# Side-chain replacements in a minibinder against a Xenorhabdus AraC/XylS-type protein

Target, an HTH AraC/XylS-type domain-containing protein from Xenorhabdus: MHEVSNFQSEPFFQIGGNTQFDETVSIAQDYIKQHVDSQITIKDIATYVGVSESTLIRRFKGQVGLSPHKYLLNHRLLTAKQLLADNSLTLLHVAQLVGFKDTYYFSQVFEQHFQLTPTHYRKLVKAKVFHA

Starting binder, 79 residues: SENDDGDDDDAYILEIIAILLPLLTNMAKNGKVNPETVEMIKEVIKFLKKKAEKMSGENKAKAKAGLRAVEDLLEKLIS

A model of the two together, with the target as the first chain:
């Protein structure tokens, strides 16, 4: 059970000497990285770190510059890139392994982010890696 | 596990070049692209150039012509 409000002064220290670091946000970032392959929600993250969703969103955006939703999405897409190098995995399996239930939505978001469809990305990655 | 890699490799290389041409054309029209995608494409082009040098005949000529077009588009994109 994460503690709330009792440690408001403790989550706060500097990042790079300019802004104090919010430890609640740091814990949320680590949780996201450890769970990109599951279907966690913003609610799950907020519960884990012991704050409301609105508090998480506000603090996370203030420190990271992105909403927790976008941060999670970015990490899911980065993991998907790695999985797409494995030709034994279907696009459906890749989508599921990074927390998407829908291959169509996964493909749209992937293409918006990388300007490549997952299928084209897979072909290009295969070309790049095959020489190794 | 056994492949006739000579001709199949050539066809694969030419296919990748053919994918890159419209892809880079579309990126150039939009004016901005994901930098990680650009770096990946640069690495793929480097690989394709090494493979094209080992090809022969009409396939080599096709590959080199296609790669010139791809590199021209990439240069305009990142100029």

The site lay mostly in the target's C-terminal region, where L116, Y121, L124 and A127 offered a largely nonpolar surface flanked by K81, K123 and K128. The binder met it with helices 1 and 2 and the loop between them. All structures and effects here were computed rather than measured, with each variant judged on its predicted interface against the current lead, initially the starting binder.

## 1. E15→R

This replacement was predicted to diminish binding sharply. E15, on the binder's helix 1, had formed a salt bridge with target K123, and the variant could not be placed reliably. Arginine presumably turned attraction into repulsion.

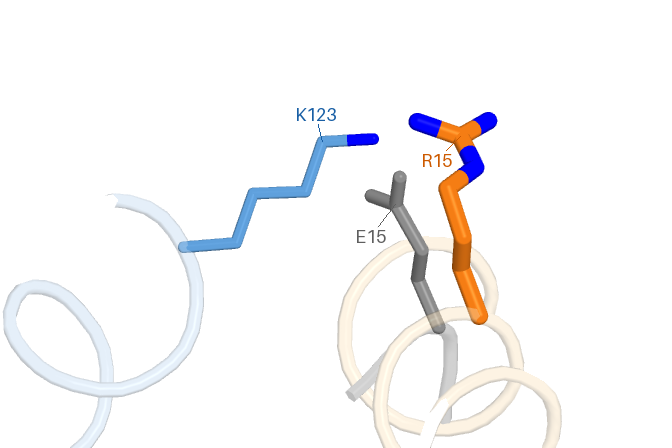
E15→R beside K123, with the old side chain gray, the new one orange and target residues blue. Each close-up shows one of several predicted models, with close polar atoms joined by dashes; a bond that most other predictions lack is treated as absent in the text.

## 2. I19→Q

I19→Q was expected to give a weaker binder. The helix 1 isoleucine had rested against target H120, while glutamine left the binding mode uncertain. A polar amide was probably a poor substitute for that hydrophobic contact.

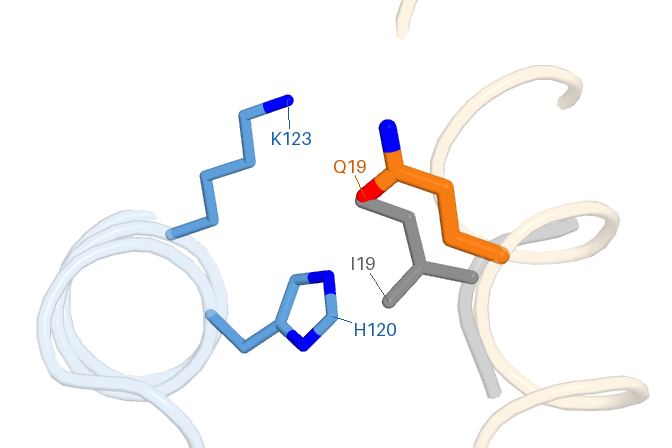
I19→Q with target H120 and K123.

## 3. I16→L/L20→V/E43→D

These replacements scored about level with the current lead. Binder L16 kept target K123 but lost A127, V20 still touched L124, and D43 added a salt bridge to K128. Binder I19 gained contacts while Y12 lost its hydrogen bonds, so gains and losses may have canceled.

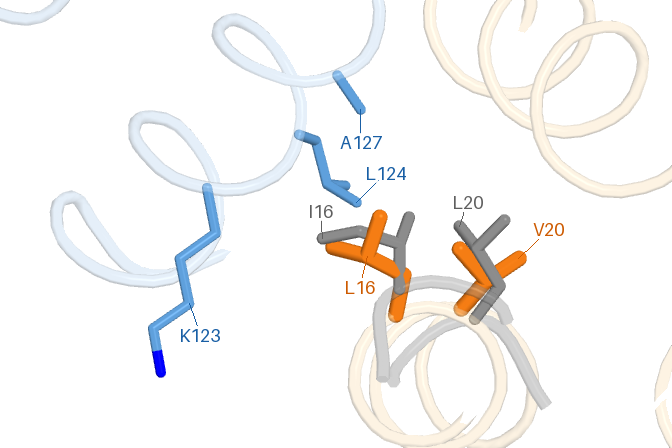
I16→L and L20→V with target K123, L124 and A127.

## 4. E36→D/E43→R

This helix 2 pair was computed to be very unfavorable, and no dependable complex emerged. Binder E36 had paired with target K81, and E43 had lain against K128. The shorter aspartate may have fallen short of its lysine, or arginine may have been repelled by the other.

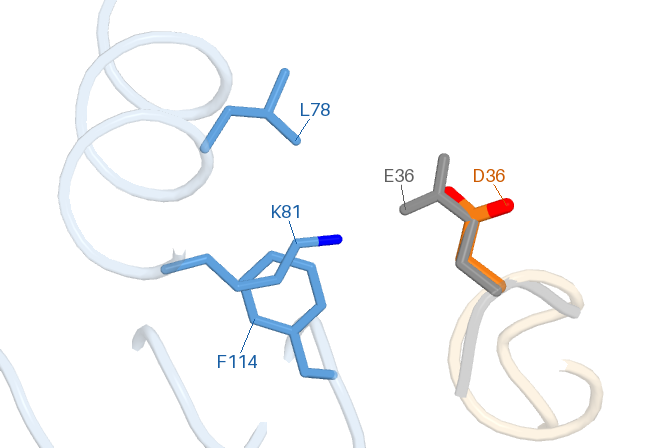
E36→D with target L78, K81 and F114.

## 5. I41→A

The variant scored below the current lead, although neither side chain at this helix 2 position consistently touched the target. Binder N34 lost its packing against target F114, while E15 and I19 gained contacts. Those shifts did not clearly explain the drop; perhaps isoleucine supported the binder's own fold.

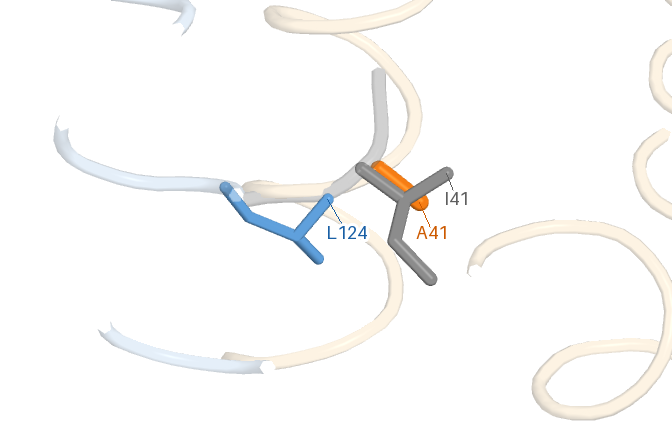
I41→A with target L124.

## 6. E15→R/M40→F/V44→Y

The combination was predicted to be very harmful and gave no trustworthy arrangement. Binder M40 had contacted target Y121 and L124, and V44 had also touched L124. Aromatic rings might have crowded that patch, but E15→R had been damaging enough alone that their effect remained unknown.

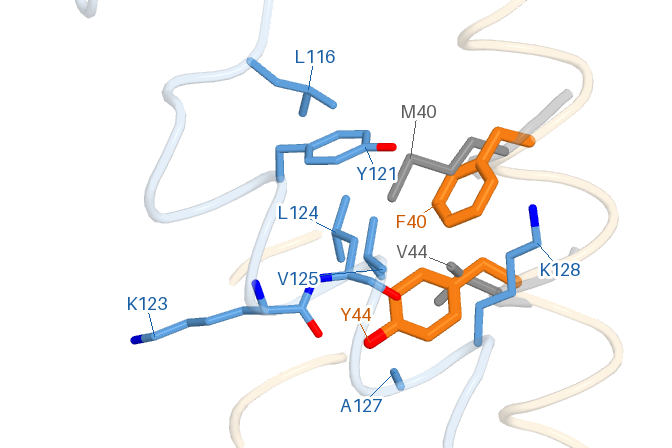
M40→F and V44→Y laid onto the earlier design's pose, with target residues including Y121, L124 and K128.

## 7. E36→Y/E43→Y

With two tyrosines, the design was expected to be a far weaker binder, and its position on the target was unresolved. Both acids near target K81 and K128 had given way to bulky neutral rings. Losing the K81 salt bridge was a plausible cause, though not an isolated one.

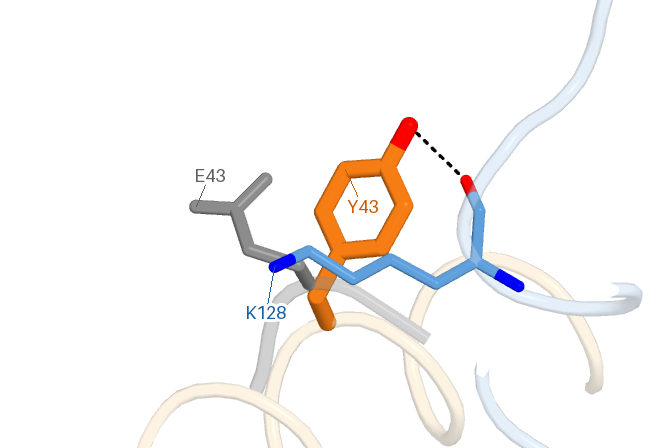
E43→Y with target K128.

## 8. Y12→D/L20→E/E43→R

These replacements scored far below the current lead, without a credible docked structure. Binder Y12 had hydrogen-bonded to the backbone of target K123 and A127, and L20 had packed against L124. In the old arrangement, E20 would have pressed a charge against that leucine, and R43 would have faced the like-charged K128.

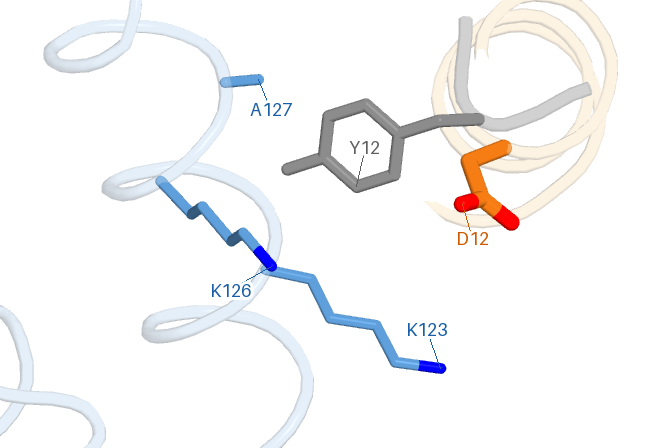
Y12→D laid onto the earlier design's pose, with target K123, K126 and A127.

## 9. N34→L

Leucine here was predicted to diminish binding severely. N34, in the binder's loop, had touched target F114 and hydrogen-bonded to the H113 backbone, while its own backbone bonded to Q115. The variant had no reliable placement, suggesting that the amide anchored the loop in a way a similarly sized hydrocarbon could not.

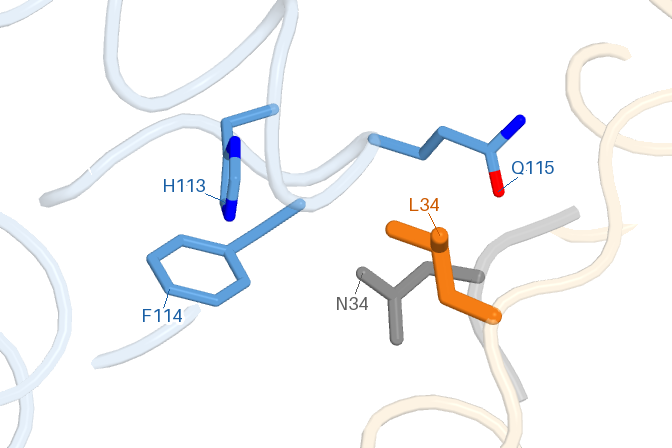
N34→L with target H113, F114 and Q115.

## 10. E15→W/E36→D/E43→Y

This set was computed to be strongly unfavorable, leaving the complex ill-defined. It removed the acids beside target K123 and K128 and shortened the one paired with K81. Weaker charge complementarity was a likely explanation, though no single replacement could be blamed.

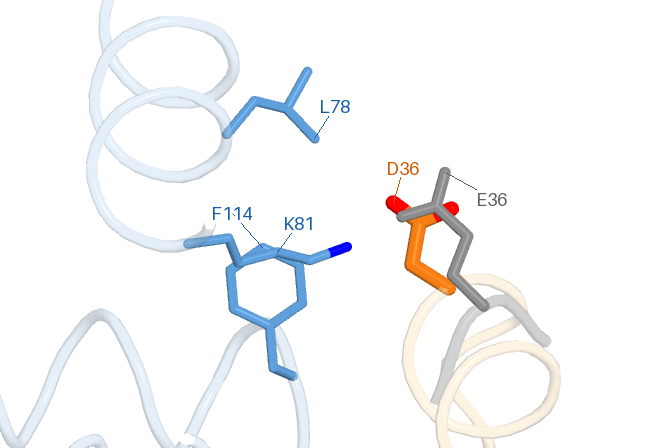
E36→D with target L78, K81 and F114.

## 11. Y12→D

On its own, Y12→D was predicted to be harmless. Aspartate gave up the tyrosine's hydrogen bonds and its packing on target K126 and A127, only grazing H131, while binder I19 gained contact with K123. The tyrosine therefore seemed dispensable, pointing to L20→E, E43→R or both as the trouble in variant 8.

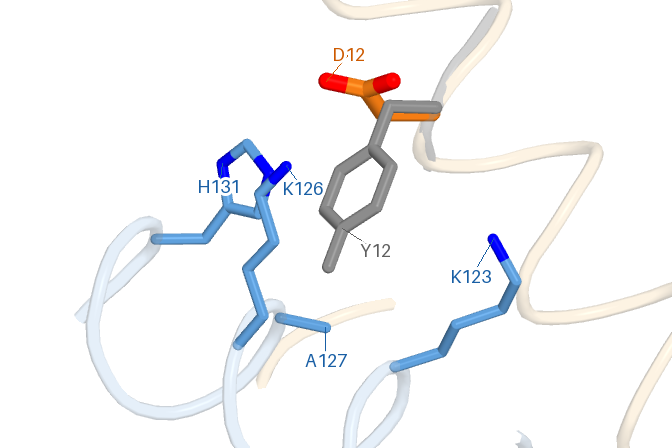
Y12→D with target K123, K126, A127 and H131.

## 12. L23→T

L23→T was predicted to boost binding, and the variant became the current lead. Threonine kept the helix 1 contact with target L116, and binder E15 and I19 both gained packing against K123. The smaller side chain may have let the helix settle more snugly.

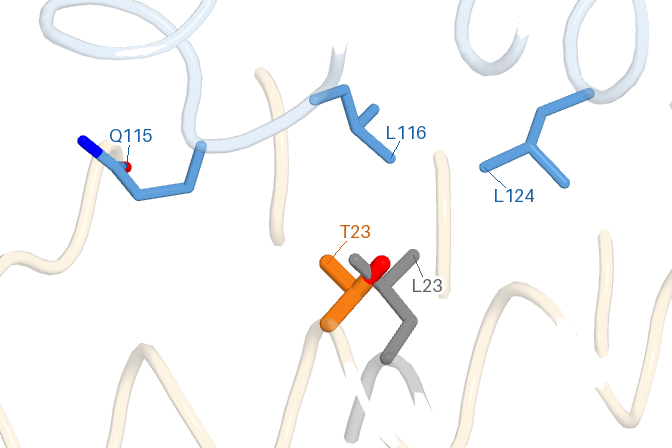
L23→T with target Q115, L116 and L124.

## 13. N26→K/M40→L

This pair was expected to make a stronger binder and was carried forward. On helix 1, N26 had lacked a steady partner, whereas K26 formed a salt bridge with target E111. Binder L40 retained Y121 and L124 and added V125 and K128. Either the charge pair or the broader packing could have outweighed the contacts lost by binder E15, I16 and V44.

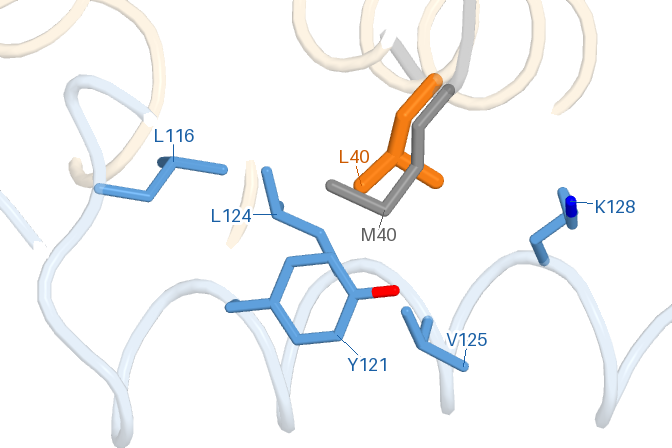
M40→L with target L116, Y121, L124, V125 and K128.

## 14. K32→R

K32→R was computed to be neutral and was not kept. The binder's loop lysine had only brushed target Q115, and R32 hydrogen-bonded to it through its backbone. That bond did not involve the new side chain and brought no evident benefit.

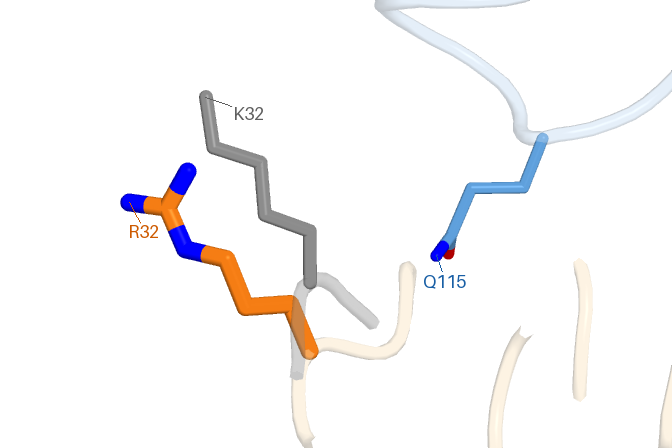
K32→R with target Q115.

## 15. Y12→F/F47→V/K50→L

The variant scored above the current lead and replaced it. Binder F12 lost the hydrogen bond to target A127 but packed against K126, A127 and F130. On helix 2, V47 traded A127 and H131 for K128, while position 50 had no steady contact before or after. Binder I16 and V44 also gained packing. Redistributed aromatic bulk may have improved the fit, but the three effects were not separated.

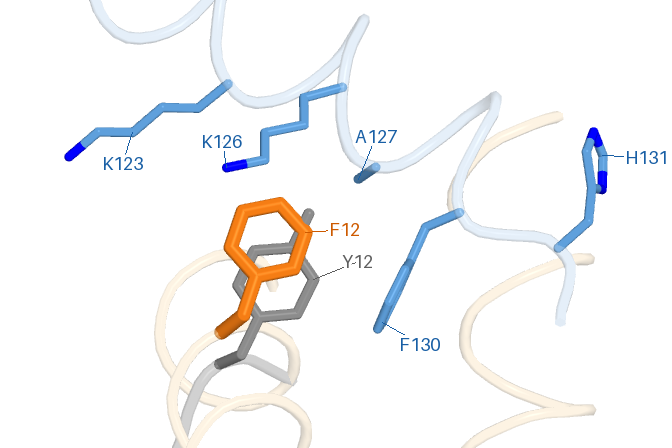
Y12→F with target K123, K126, A127, F130 and H131.

## 16. N30→Q/K32→R/M55→I

These replacements were predicted to leave binding about unchanged and were set aside. Binder Q30 gained a hydrogen bond to target Q115, and R32 bonded to both Q115 and the Q112 backbone. Position 55 stayed out of the interface, and binder T37 lost its packing on F114. The new bonds may have done little more than replace bonds to water.

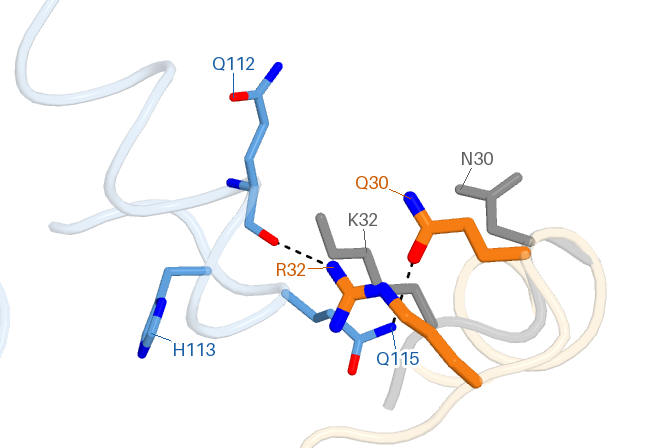
N30→Q and K32→R with target Q112, H113 and Q115.

## 17. N3→P/E43→S/M55→I

The variant scored on a par with the current lead, which stayed in place. Binder loop positions 3 and 55 made no lasting target contact in either form. S43 still touched target K128 but lost the salt bridge that E43 made in the current lead, so that charge pair appeared optional.

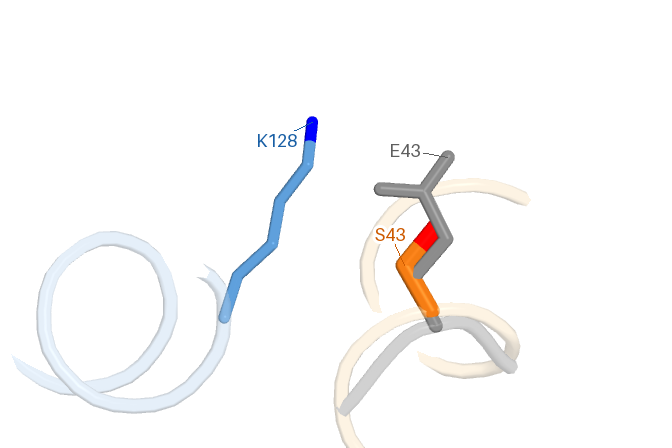
E43→S with target K128.

## The final design and what the target wants

The best design was variant 15, carrying Y12→F/L23→T/N26→K/M40→L/F47→V/K50→L. It scored far above the start and had a confidently predicted interface.

Final binder: SENDDGDDDDAFILEIIAILLPTLTKMAKNGKVNPETVELIKEVIKVLKLKAEKMSGENKAKAKAGLRAVEDLLEKLIS

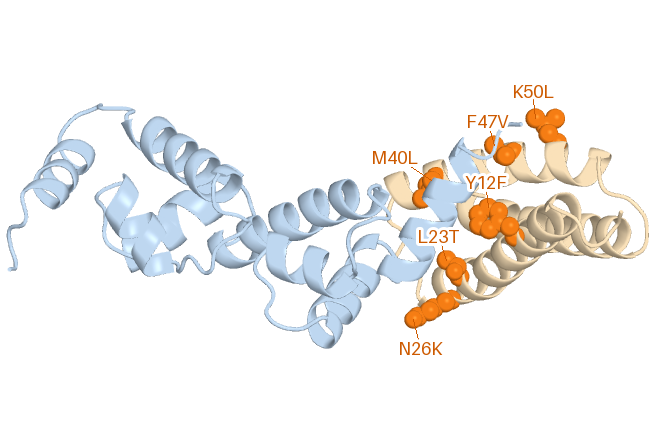
The final complex, with the target pale blue, the binder pale orange and side chains that differ from the start as orange spheres.

The predictions favored an aliphatic center, with binder I16, L20, L40 and V44 around target L124, and I19 against H120 and K123. Beside target L116, the smaller T23 was preferred to leucine. Binder F12 against target F130 and V47 against K128 completed the packing, although both arrived as part of a group.

Around that center, the predictions favored an acid at binder position 15 for target K123 and asparagine at 34 for the H113 backbone. Glutamate at 36 for target K81 and lysine at 26 for E111 also looked worth keeping, though neither was tested alone. Position 43 tolerated aspartate or serine, and extra loop hydrogen bonds brought no evident gain.

The clearest things to avoid, each predicted to be harmful alone, were arginine at binder position 15, glutamine at 19, leucine at 34 and alanine at 41. A charge at 20, aromatics at 40 and 44, aspartate or tyrosine at 36, and arginine or tyrosine at 43 appeared only in unfavorable combinations and remained suspects.